# Reshaping a nanobody against a glutaredoxin

Our target is a glutaredoxin from Halolactibacillus, a member of a family of small redox proteins. The site centres on a helix and the loop after it, with neighbouring strands to one side.

Here is the target: MMRRGSELVLYTRPLCGDCQQAKAYLNDLNIAYKQKNVEDHQQVEAELVTITGSKIVPAFVFYKKGLFGNSKVTKTFIGFHTNKKVIDARLSDLKNN

And here is our starting nanobody: QVQLVESGGGLVQAGGSLRLSCTASGRISDIDAMAWFRQAPGKEREFLATVRWGTGNTYYMDSVKGRFTISRDKGKNTVYLQMDSLKPEDTAVYYCTAIKLSRGFKFYWGQGTQVTVSS

Predicted complex (target, then binder):
Amino acid sequence: MMRRGSELVLYTRPLCGDCQQAKAYLNDLNIAYKQKNVEDHQQVEAELVTITGSKIVPAFVFYKKGLFGNSKVTKTFIGFHTNKKVIDARLSDLKNN
Amino acid sequence: QVQLVESGGGLVQAGGSLRLSCTASGRISDIDAMAWFRQAPGKEREFLATVRWGTGNTYYMDSVKGRFTISRDKGKNTVYLQMDSLKPEDTAVYYCTAIKLSRGFKFYWGQGTQVTVSS
């Protein structure tokens, strides 16, 4: 569905209403994504904080995967409802062509 | 690919201070952050603090905010953890990590250094 090499990771916590809404939104759009629950391992929270500077979820982290296993964070959004318009626009761009 | 050597652990009285150091070597040009974790007996590893290698921006978990300070010296490829106002609950093995985001979130770990805080 998205451009070749583009990937999305969604960071979540249990009992997070915005996280449930973010998952439903992505599922309704048939967007492939990886979910990482920050309460599964302390390393997941360290990932989130290293990437975004914040422990706030849901966090949308977009990647471009290159050759030989290299990947690069291309965009992050912290929070779903506050960023919905810009997330929509990014997903539309990545689905084009 | 990355070797990490921690030092500075030891025995200290409650209320005291220690400074931990961790020097990185090997393939280190693409490290994005370094961090400190700890593991007390019978508990899971706990994330404490991280510093972005390029910017110096720091983040602290609530359990250590205000008492611990993470810093780095890029010239020495070294990260530090200044630990003040130590409590017996801080007794643990402290681990340094190096984090590479470009490699699918690879964490590289040191061997750990023991910190023991006596009452």
């Amino acid at each position: 569905m998205m451009r070749r090499g583009s990937e999305l990771v969604l960071y979540t916590r249990p009992l997070c209403g915005d996280c449930q809404q973010a998952k439903a939104y992505l599922n309704d759009l048939n967007i492939a994504y990886k979910q990482k629950n920050v309460e599964d391992h302390q390393q997941v929270e360290a990932e989130l904080v290293t990437i975004t500077g914040s422990k706030i979820v849901p966090a949308f982290v977009f990647y471009k995967k290159g050759l030989f296993g290299n990947s690069k964070v291309t965009k992050t959004f912290i929070g779903f409802h506050t960023n919905k318009k810009v997330i929509d626009a990014r997903l539309s761009d990545l689905k084009n062509n | 690919q990355v070797q990490l050597v921690e030092s500075g652990g030891g025995l200290v009285q409650a209320g005291g201070s220690l400074r931990l150091s961790c020097t990185a070597s090997g393939r280190i040009s693409d490290i994005d952050a370094m961090a400190w974790f700890r593991q007390a007996p019978g508990k899971e590893r706990e994330f404490l603090a991280t510093v972005r290698w390029g910017t110096g921006n720091t983040y602290y978990m609530d359990s250590v905010k205000g008492r611990f300070t993470i810093s780095r010296d890029k010239g020495k490829n070294t990260v530090y953890l200044q630990m003040d106002s130590l409590k017996p609950e801080d007794t643990a093995v402290y681990y340094c990590t190096a984090i590479k985001l470009s490699r699918g979130f690879k964490f590289y770990w040191g061997q750990g250094t023991q910190v023991t805080v006596s009452s």

Every structure and outcome here reflects a model's prediction, and none comes from an experiment. Residues are numbered sequentially along each chain, without an antibody scheme.

At the start, the binder's framework residues F37, F47 and W109 lie against the target helix between Q42 and V49. From the binder's CDR2 loop, R52 hydrogen-bonds to the backbone of target T50, while L101, F105 and F107 in CDR3 cover the helix from Q43 to I51. We compare each mutant with the baseline, the best design so far.

## Y59->S, L101->P and S102->T

We begin with binder Y59, which rests on target V49, L101, which sits against target T50 and I51, and S102, which grazes target S71. This mutant is predicted to bind far worse.

The nanobody shifts. S59 meets target G53, P101 moves to target S71 and K72, and binder F47 loses its backbone hydrogen bond to target Q42. Proline may redirect CDR3, but we cannot single out one swap.

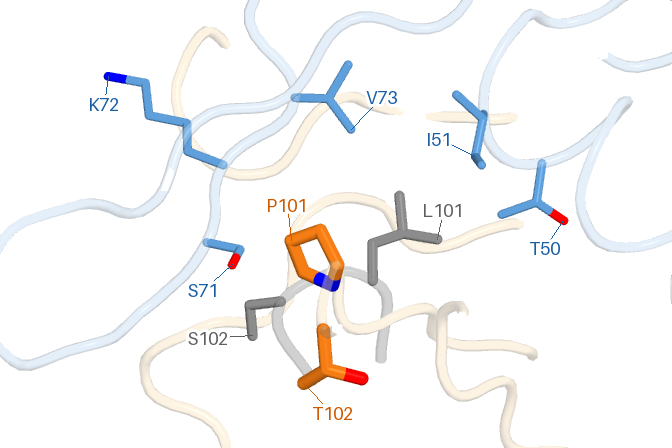
L101->P and S102->T near target T50, I51, S71 and K72, with old side chains gray, new ones orange and target residues blue. Here and below, any dashes link polar atoms that lie close in one sampled model; some don't hold up in repeat predictions, and the text doesn't count them.

## I99->Y, F105->H and F107->V

In CDR3, I99 only brushes target T50. Binder F105 lies against target E47, I51 and Y63, and F107 against target Q43, A46 and E47. With all three swapped, the nanobody is much less likely to bind, by the model.

It has no reliable placement, so there are no new contacts to read. Losing two phenyl rings from the helix is a plausible cause.

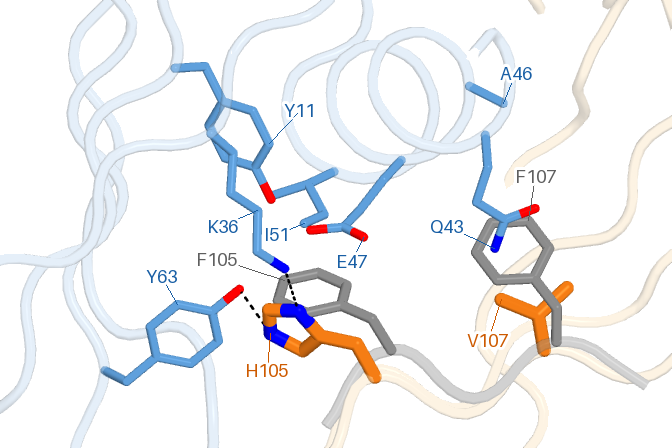
F105->H and F107->V beside target Q43, A46, E47, I51 and Y63.

## Y59->T and F105->H

Here we replace the binder's tyrosine on target V49 and its phenylalanine on target E47, I51 and Y63. Predicted binding is about the same, and we keep the baseline.

T59 still touches target V49. H105 gives up target I51 but hydrogen-bonds to target Y63, and the binder's own T50 gains a hydrogen bond to target T50. Polar contacts may be compensating for lost packing.

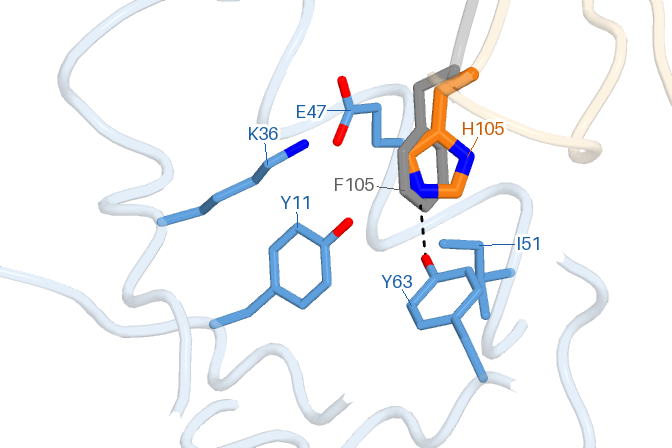
F105->H among target E47, I51 and Y63.

## L101->Y, F105->L and F107->M

Now we swap all three CDR3 residues that cover the target helix from Q43 to I51. The prediction is for far worse binding.

The model cannot place this mutant with confidence. All three replacements offer hydrophobic surface, which suggests that shape matters here as well as greasiness.

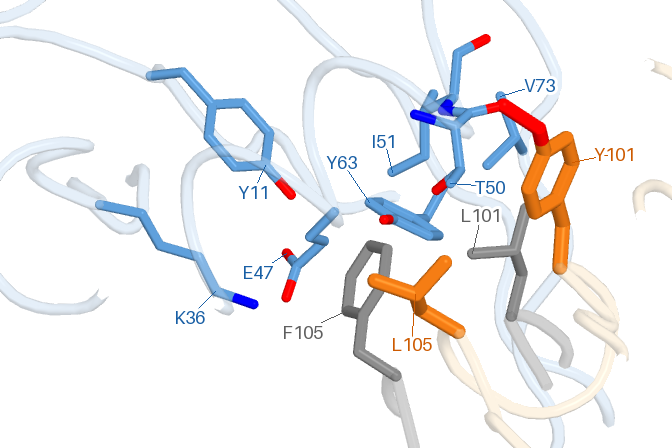
L101->Y and F105->L with target E47, T50, I51 and Y63.

## I99->L and F105->L

Leucine replaces both binder I99, at the fringe of target T50, and F105, on target E47, I51 and Y63. By the model, this mutant is less likely to bind.

L105 keeps the same three partners. L99 now presses on target T50, while binder L101 loses that contact. The two leucines may compete for space, though the contacts give no clear explanation.

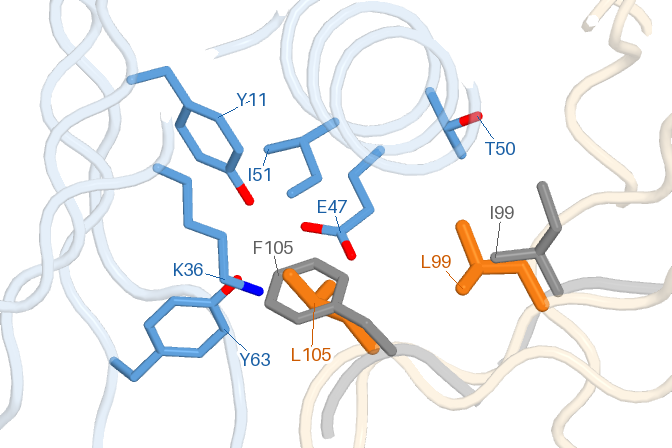
F105->L and I99->L near target E47, T50, I51 and Y63.

## A33->V, Y59->H and L101->W

Binder A33, in CDR1, hardly reaches target T50, while Y59 covers target V49 and L101 covers target T50 and I51. The triple mutant is predicted to bind worse.

V33 does reach target T50, and H59 adds target K55. W101, however, leaves the helix for target Y63, S71 and V73. Tryptophan may be too large for the leucine's place, although the swaps are not separated.

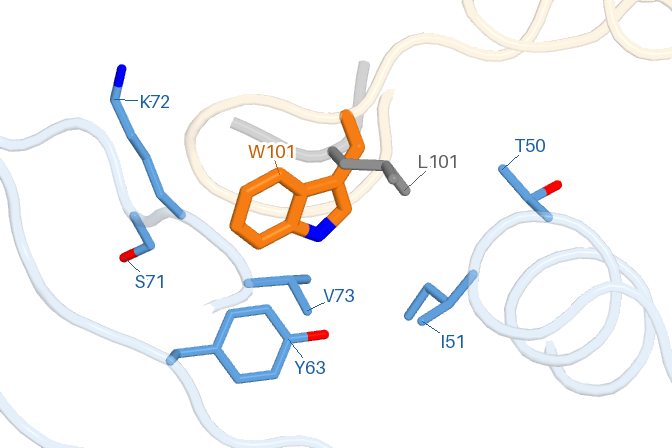
L101->W with target T50, I51, Y63, S71 and V73.

## F105->T

Next comes a single swap of the binder's ring that lies on target E47, I51 and Y63. This mutant is predicted to bind better, and it becomes the baseline.

T105 packs against target E47 and hydrogen-bonds to it. The bond between binder T50 and target T50 appears again, while binder F107 loses touch with E47. A small hydroxyl-bearing side chain probably suits that glutamate better than a phenyl ring, which has no such bond to offer.

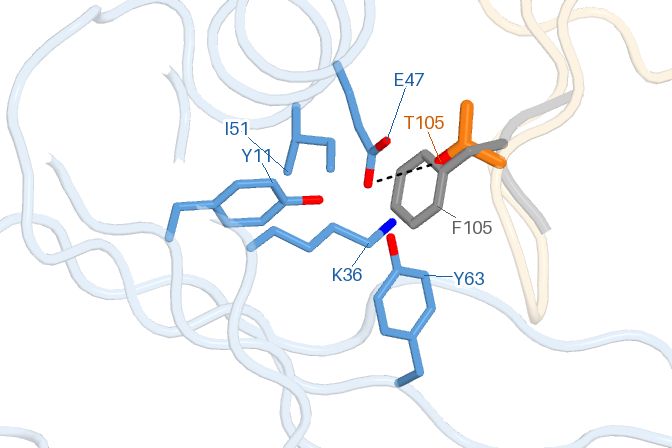
F105->T beside target E47, I51 and Y63.

## Y59->G, L101->W and S102->R

In our new baseline, binder Y59 touches target V49 and G53, L101 still covers target T50 and I51, and S102 skims target Y63 and S71. These swaps make binding far less likely, by the model.

No dependable pose emerges. Stripping away one side chain while crowding two large ones into CDR3 may spoil the fit.

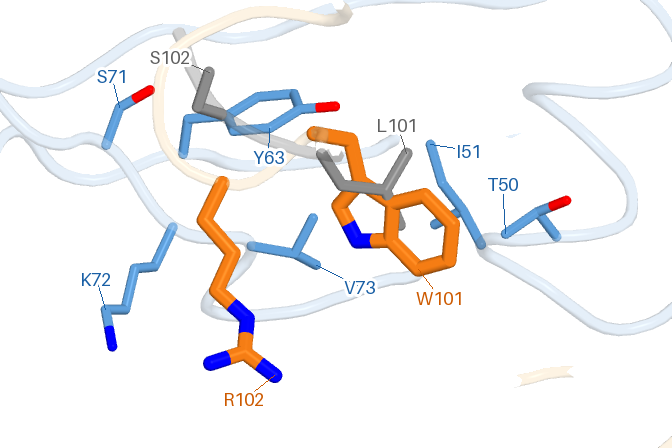
L101->W and S102->R, with the mutant laid onto the baseline's pose, near target T50, I51, Y63 and S71.

## T105->G

We return to binder T105, the hydrogen-bonding partner of target E47, and remove its side chain. Predicted binding gets worse, so threonine stays.

G105 scarcely meets E47, and a new backbone hydrogen bond from binder G104 to target K36 apparently fails to compensate. This suggests that threonine contributes something beyond being small, although glycine's flexibility could also carry a cost.

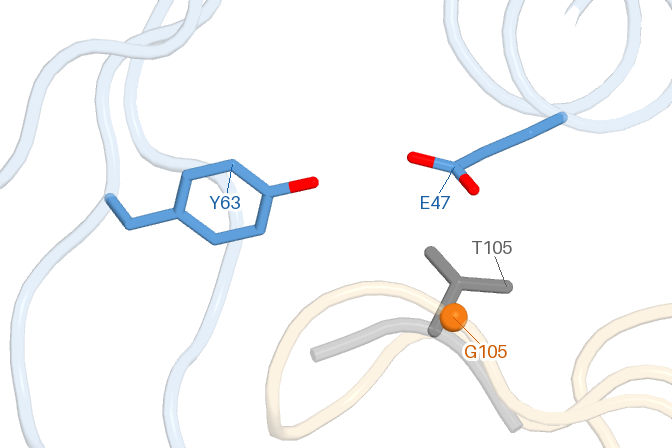
T105->G next to target E47 and Y63.

## S102->H, R103->G and F107->E

Binder S102 lightly touches target Y63 and S71, R103 sits near the like charge of target K65, and F107 rests on target Q43 and A46. The model finds this mutant much less likely to bind.

Its position on the target is uncertain. Any relief from removing the arginine may be outweighed by putting a charged glutamate where a ring covered the helix.

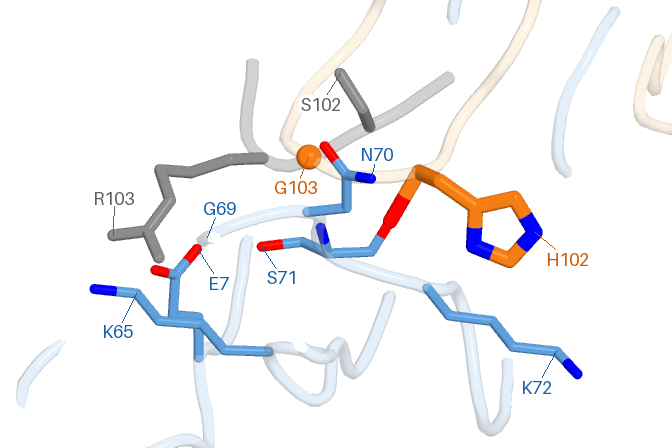
R103->G and S102->H near target E7, K65, N70 and S71.

## L101->I, S102->D and F107->L

This time we change binder L101 on target T50 and I51, S102 beside target Y63 and S71, and F107 on target Q43 and A46. The result is predicted to bind far worse.

I101 keeps both partners, and D102 hydrogen-bonds to the backbone of target S71. But L107 loses target A46, binder Y59 loses target G53, and the bond between the two T50 residues disappears. Reduced coverage of the helix is one possible reason, and the added charge is another.

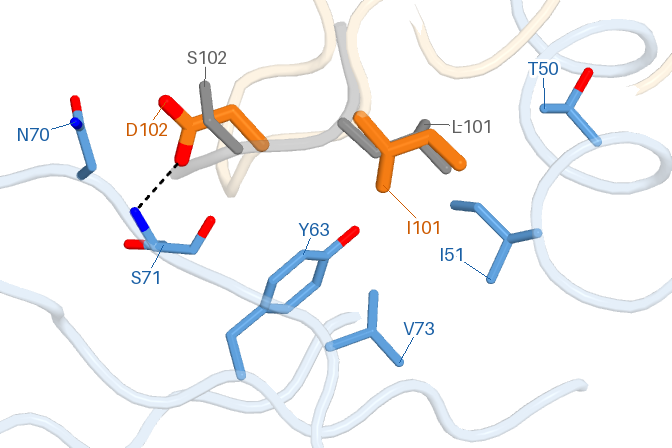
L101->I and S102->D with target T50, I51, Y63 and S71.

## S102->Y

What happens if we change only binder S102, with its faint contacts to target Y63 and S71? The mutant is less likely to bind, by the model.

Y102 finds target N70, but binder T105 loses its hydrogen bond to target E47, and binder Y59 comes off target G53. The bulky ring seems to gain one contact by disturbing others.

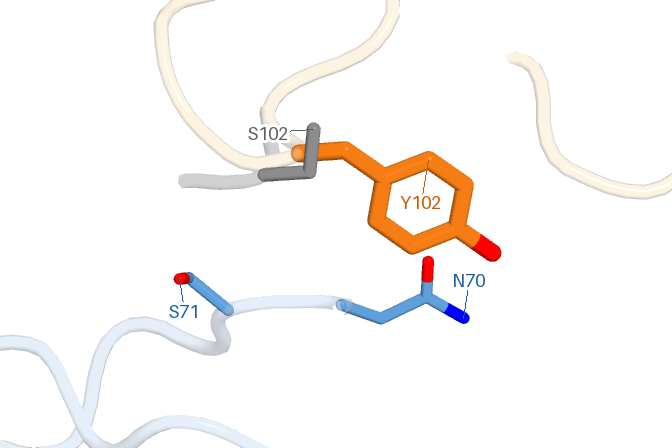
S102->Y beside target N70 and S71.

## T55->S, S102->T and R103->P

Binder T55, in CDR2, has no consistent partner. S102 grazes target Y63 and S71, and R103 lies close to the positive target K65. This mutant is more likely to bind, by the model, and all three swaps enter the baseline.

S55 still has no steady contact. T102 makes a backbone hydrogen bond to target Y63 and leans on target S71. P103 nestles against target E7 and Y63, with a backbone hydrogen bond to target K36. Proline plausibly removes a repulsion and stiffens the loop against the strands, though no mutant tests it alone.

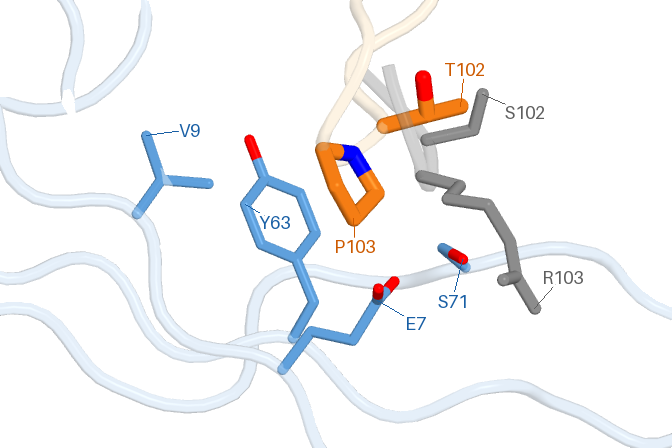
R103->P and S102->T, with the old binder laid onto the new pose, near target E7, V9, Y63 and S71.

## T102->S and G104->D

Binder T102, which contacts target Y63 and S71, goes back to serine. Aspartate replaces G104, which just reaches target K34 and K36. The pair is predicted to bind better, and we carry both forward.

S102 keeps the backbone bond to Y63, so that bond does not need threonine, though the packing on S71 goes. D104 forms a salt bridge with K34. Placing a negative charge beside two target lysines is the likeliest explanation, bearing in mind that the swaps come together.

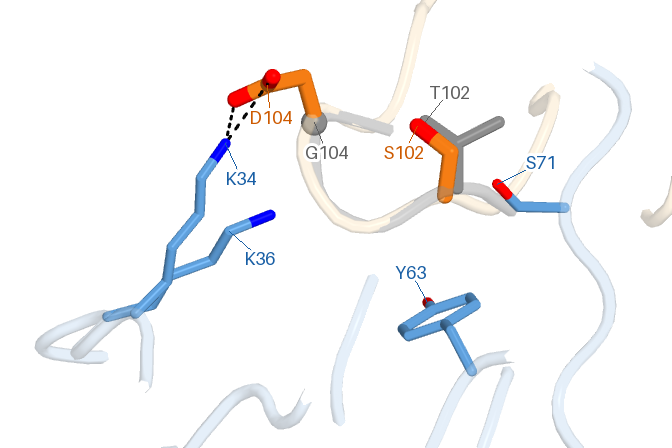
T102->S and G104->D with target K34, K36, Y63 and S71.

## D30->K and R52->A

In CDR1, D30 brushes target N70. In CDR2, R52 lies against target T50 and bonds to its backbone. By the model, this mutant is about as likely to bind as the baseline, which we retain.

K30 remains at the edge of N70, and A52 has no lasting contact. The arginine's hydrogen bond therefore looks dispensable, unless the other swap masks its loss.

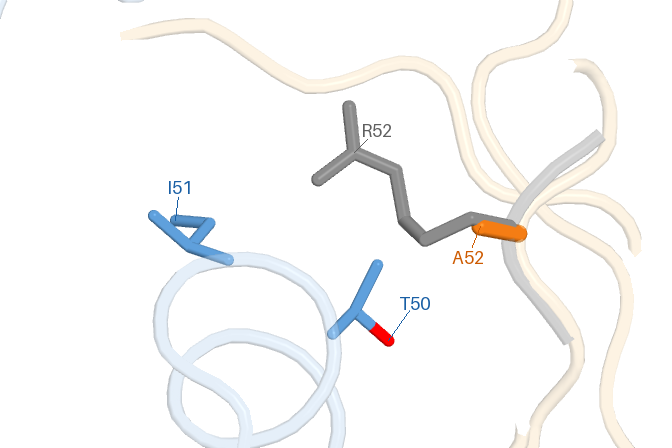
R52->A near target T50 and I51.

## D30->E and L101->I

We again swap binder D30, at the margin of target N70, now with L101, on target T50 and I51. Predicted binding is essentially unchanged, and the baseline stays.

E30 has no steady partner. I101 keeps target I51 and trades T50 for Y63, while binder P103 picks up target S71. A similarly sized aliphatic residue seems acceptable here. That hints that the earlier isoleucine mutant suffered from its other swaps, although the surrounding loop has changed since.

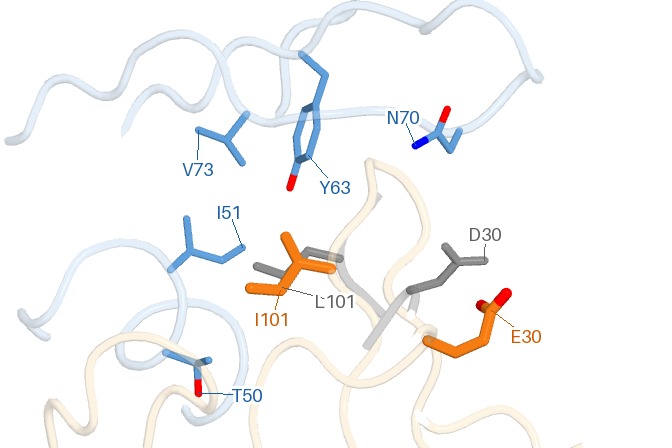
L101->I and D30->E with target T50, I51, Y63 and N70.

## T55->S, R103->P, G104->D and F105->T together

Our best design carries these four swaps. It is predicted to bind far better than the starting nanobody, and the model is confident about its interface.

Here is its sequence: QVQLVESGGGLVQAGGSLRLSCTASGRISDIDAMAWFRQAPGKEREFLATVRWGSGNTYYMDSVKGRFTISRDKGKNTVYLQMDSLKPEDTAVYYCTAIKLSPDTKFYWGQGTQVTVSS

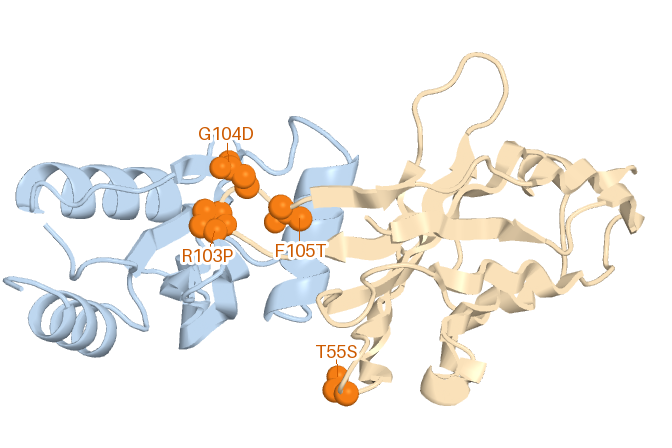
The whole final complex, with the target pale blue, the binder pale orange and the side chains that differ from the start as orange spheres.

So what does this target want? Along its helix, the predictions favor a largely hydrophobic cover. Binder F37, F47, M61 and W109 supply part of it, though none is varied here, and Y59 adds to it. Position 101 appears to suit leucine or isoleucine, and 107 phenylalanine. Every mutant that replaces F107 is predicted to bind far worse, always with other swaps present.

Beside that cover, the predictions favor compact residues with matching chemistry. On the binder, that means threonine at 105 for target E47, aspartate at 104 for target K34, proline at 103 against target E7 and Y63, and a small residue at 102 with a backbone bond to target Y63. Of these gains, only the threonine's is isolated by a single swap.

The predictions argue against bulky residues at binder positions 101 and 102, glycine at 105, and probably a positive charge near target K65. They also favor judging the interface as a whole, because a new contact can come at the expense of those already on the helix.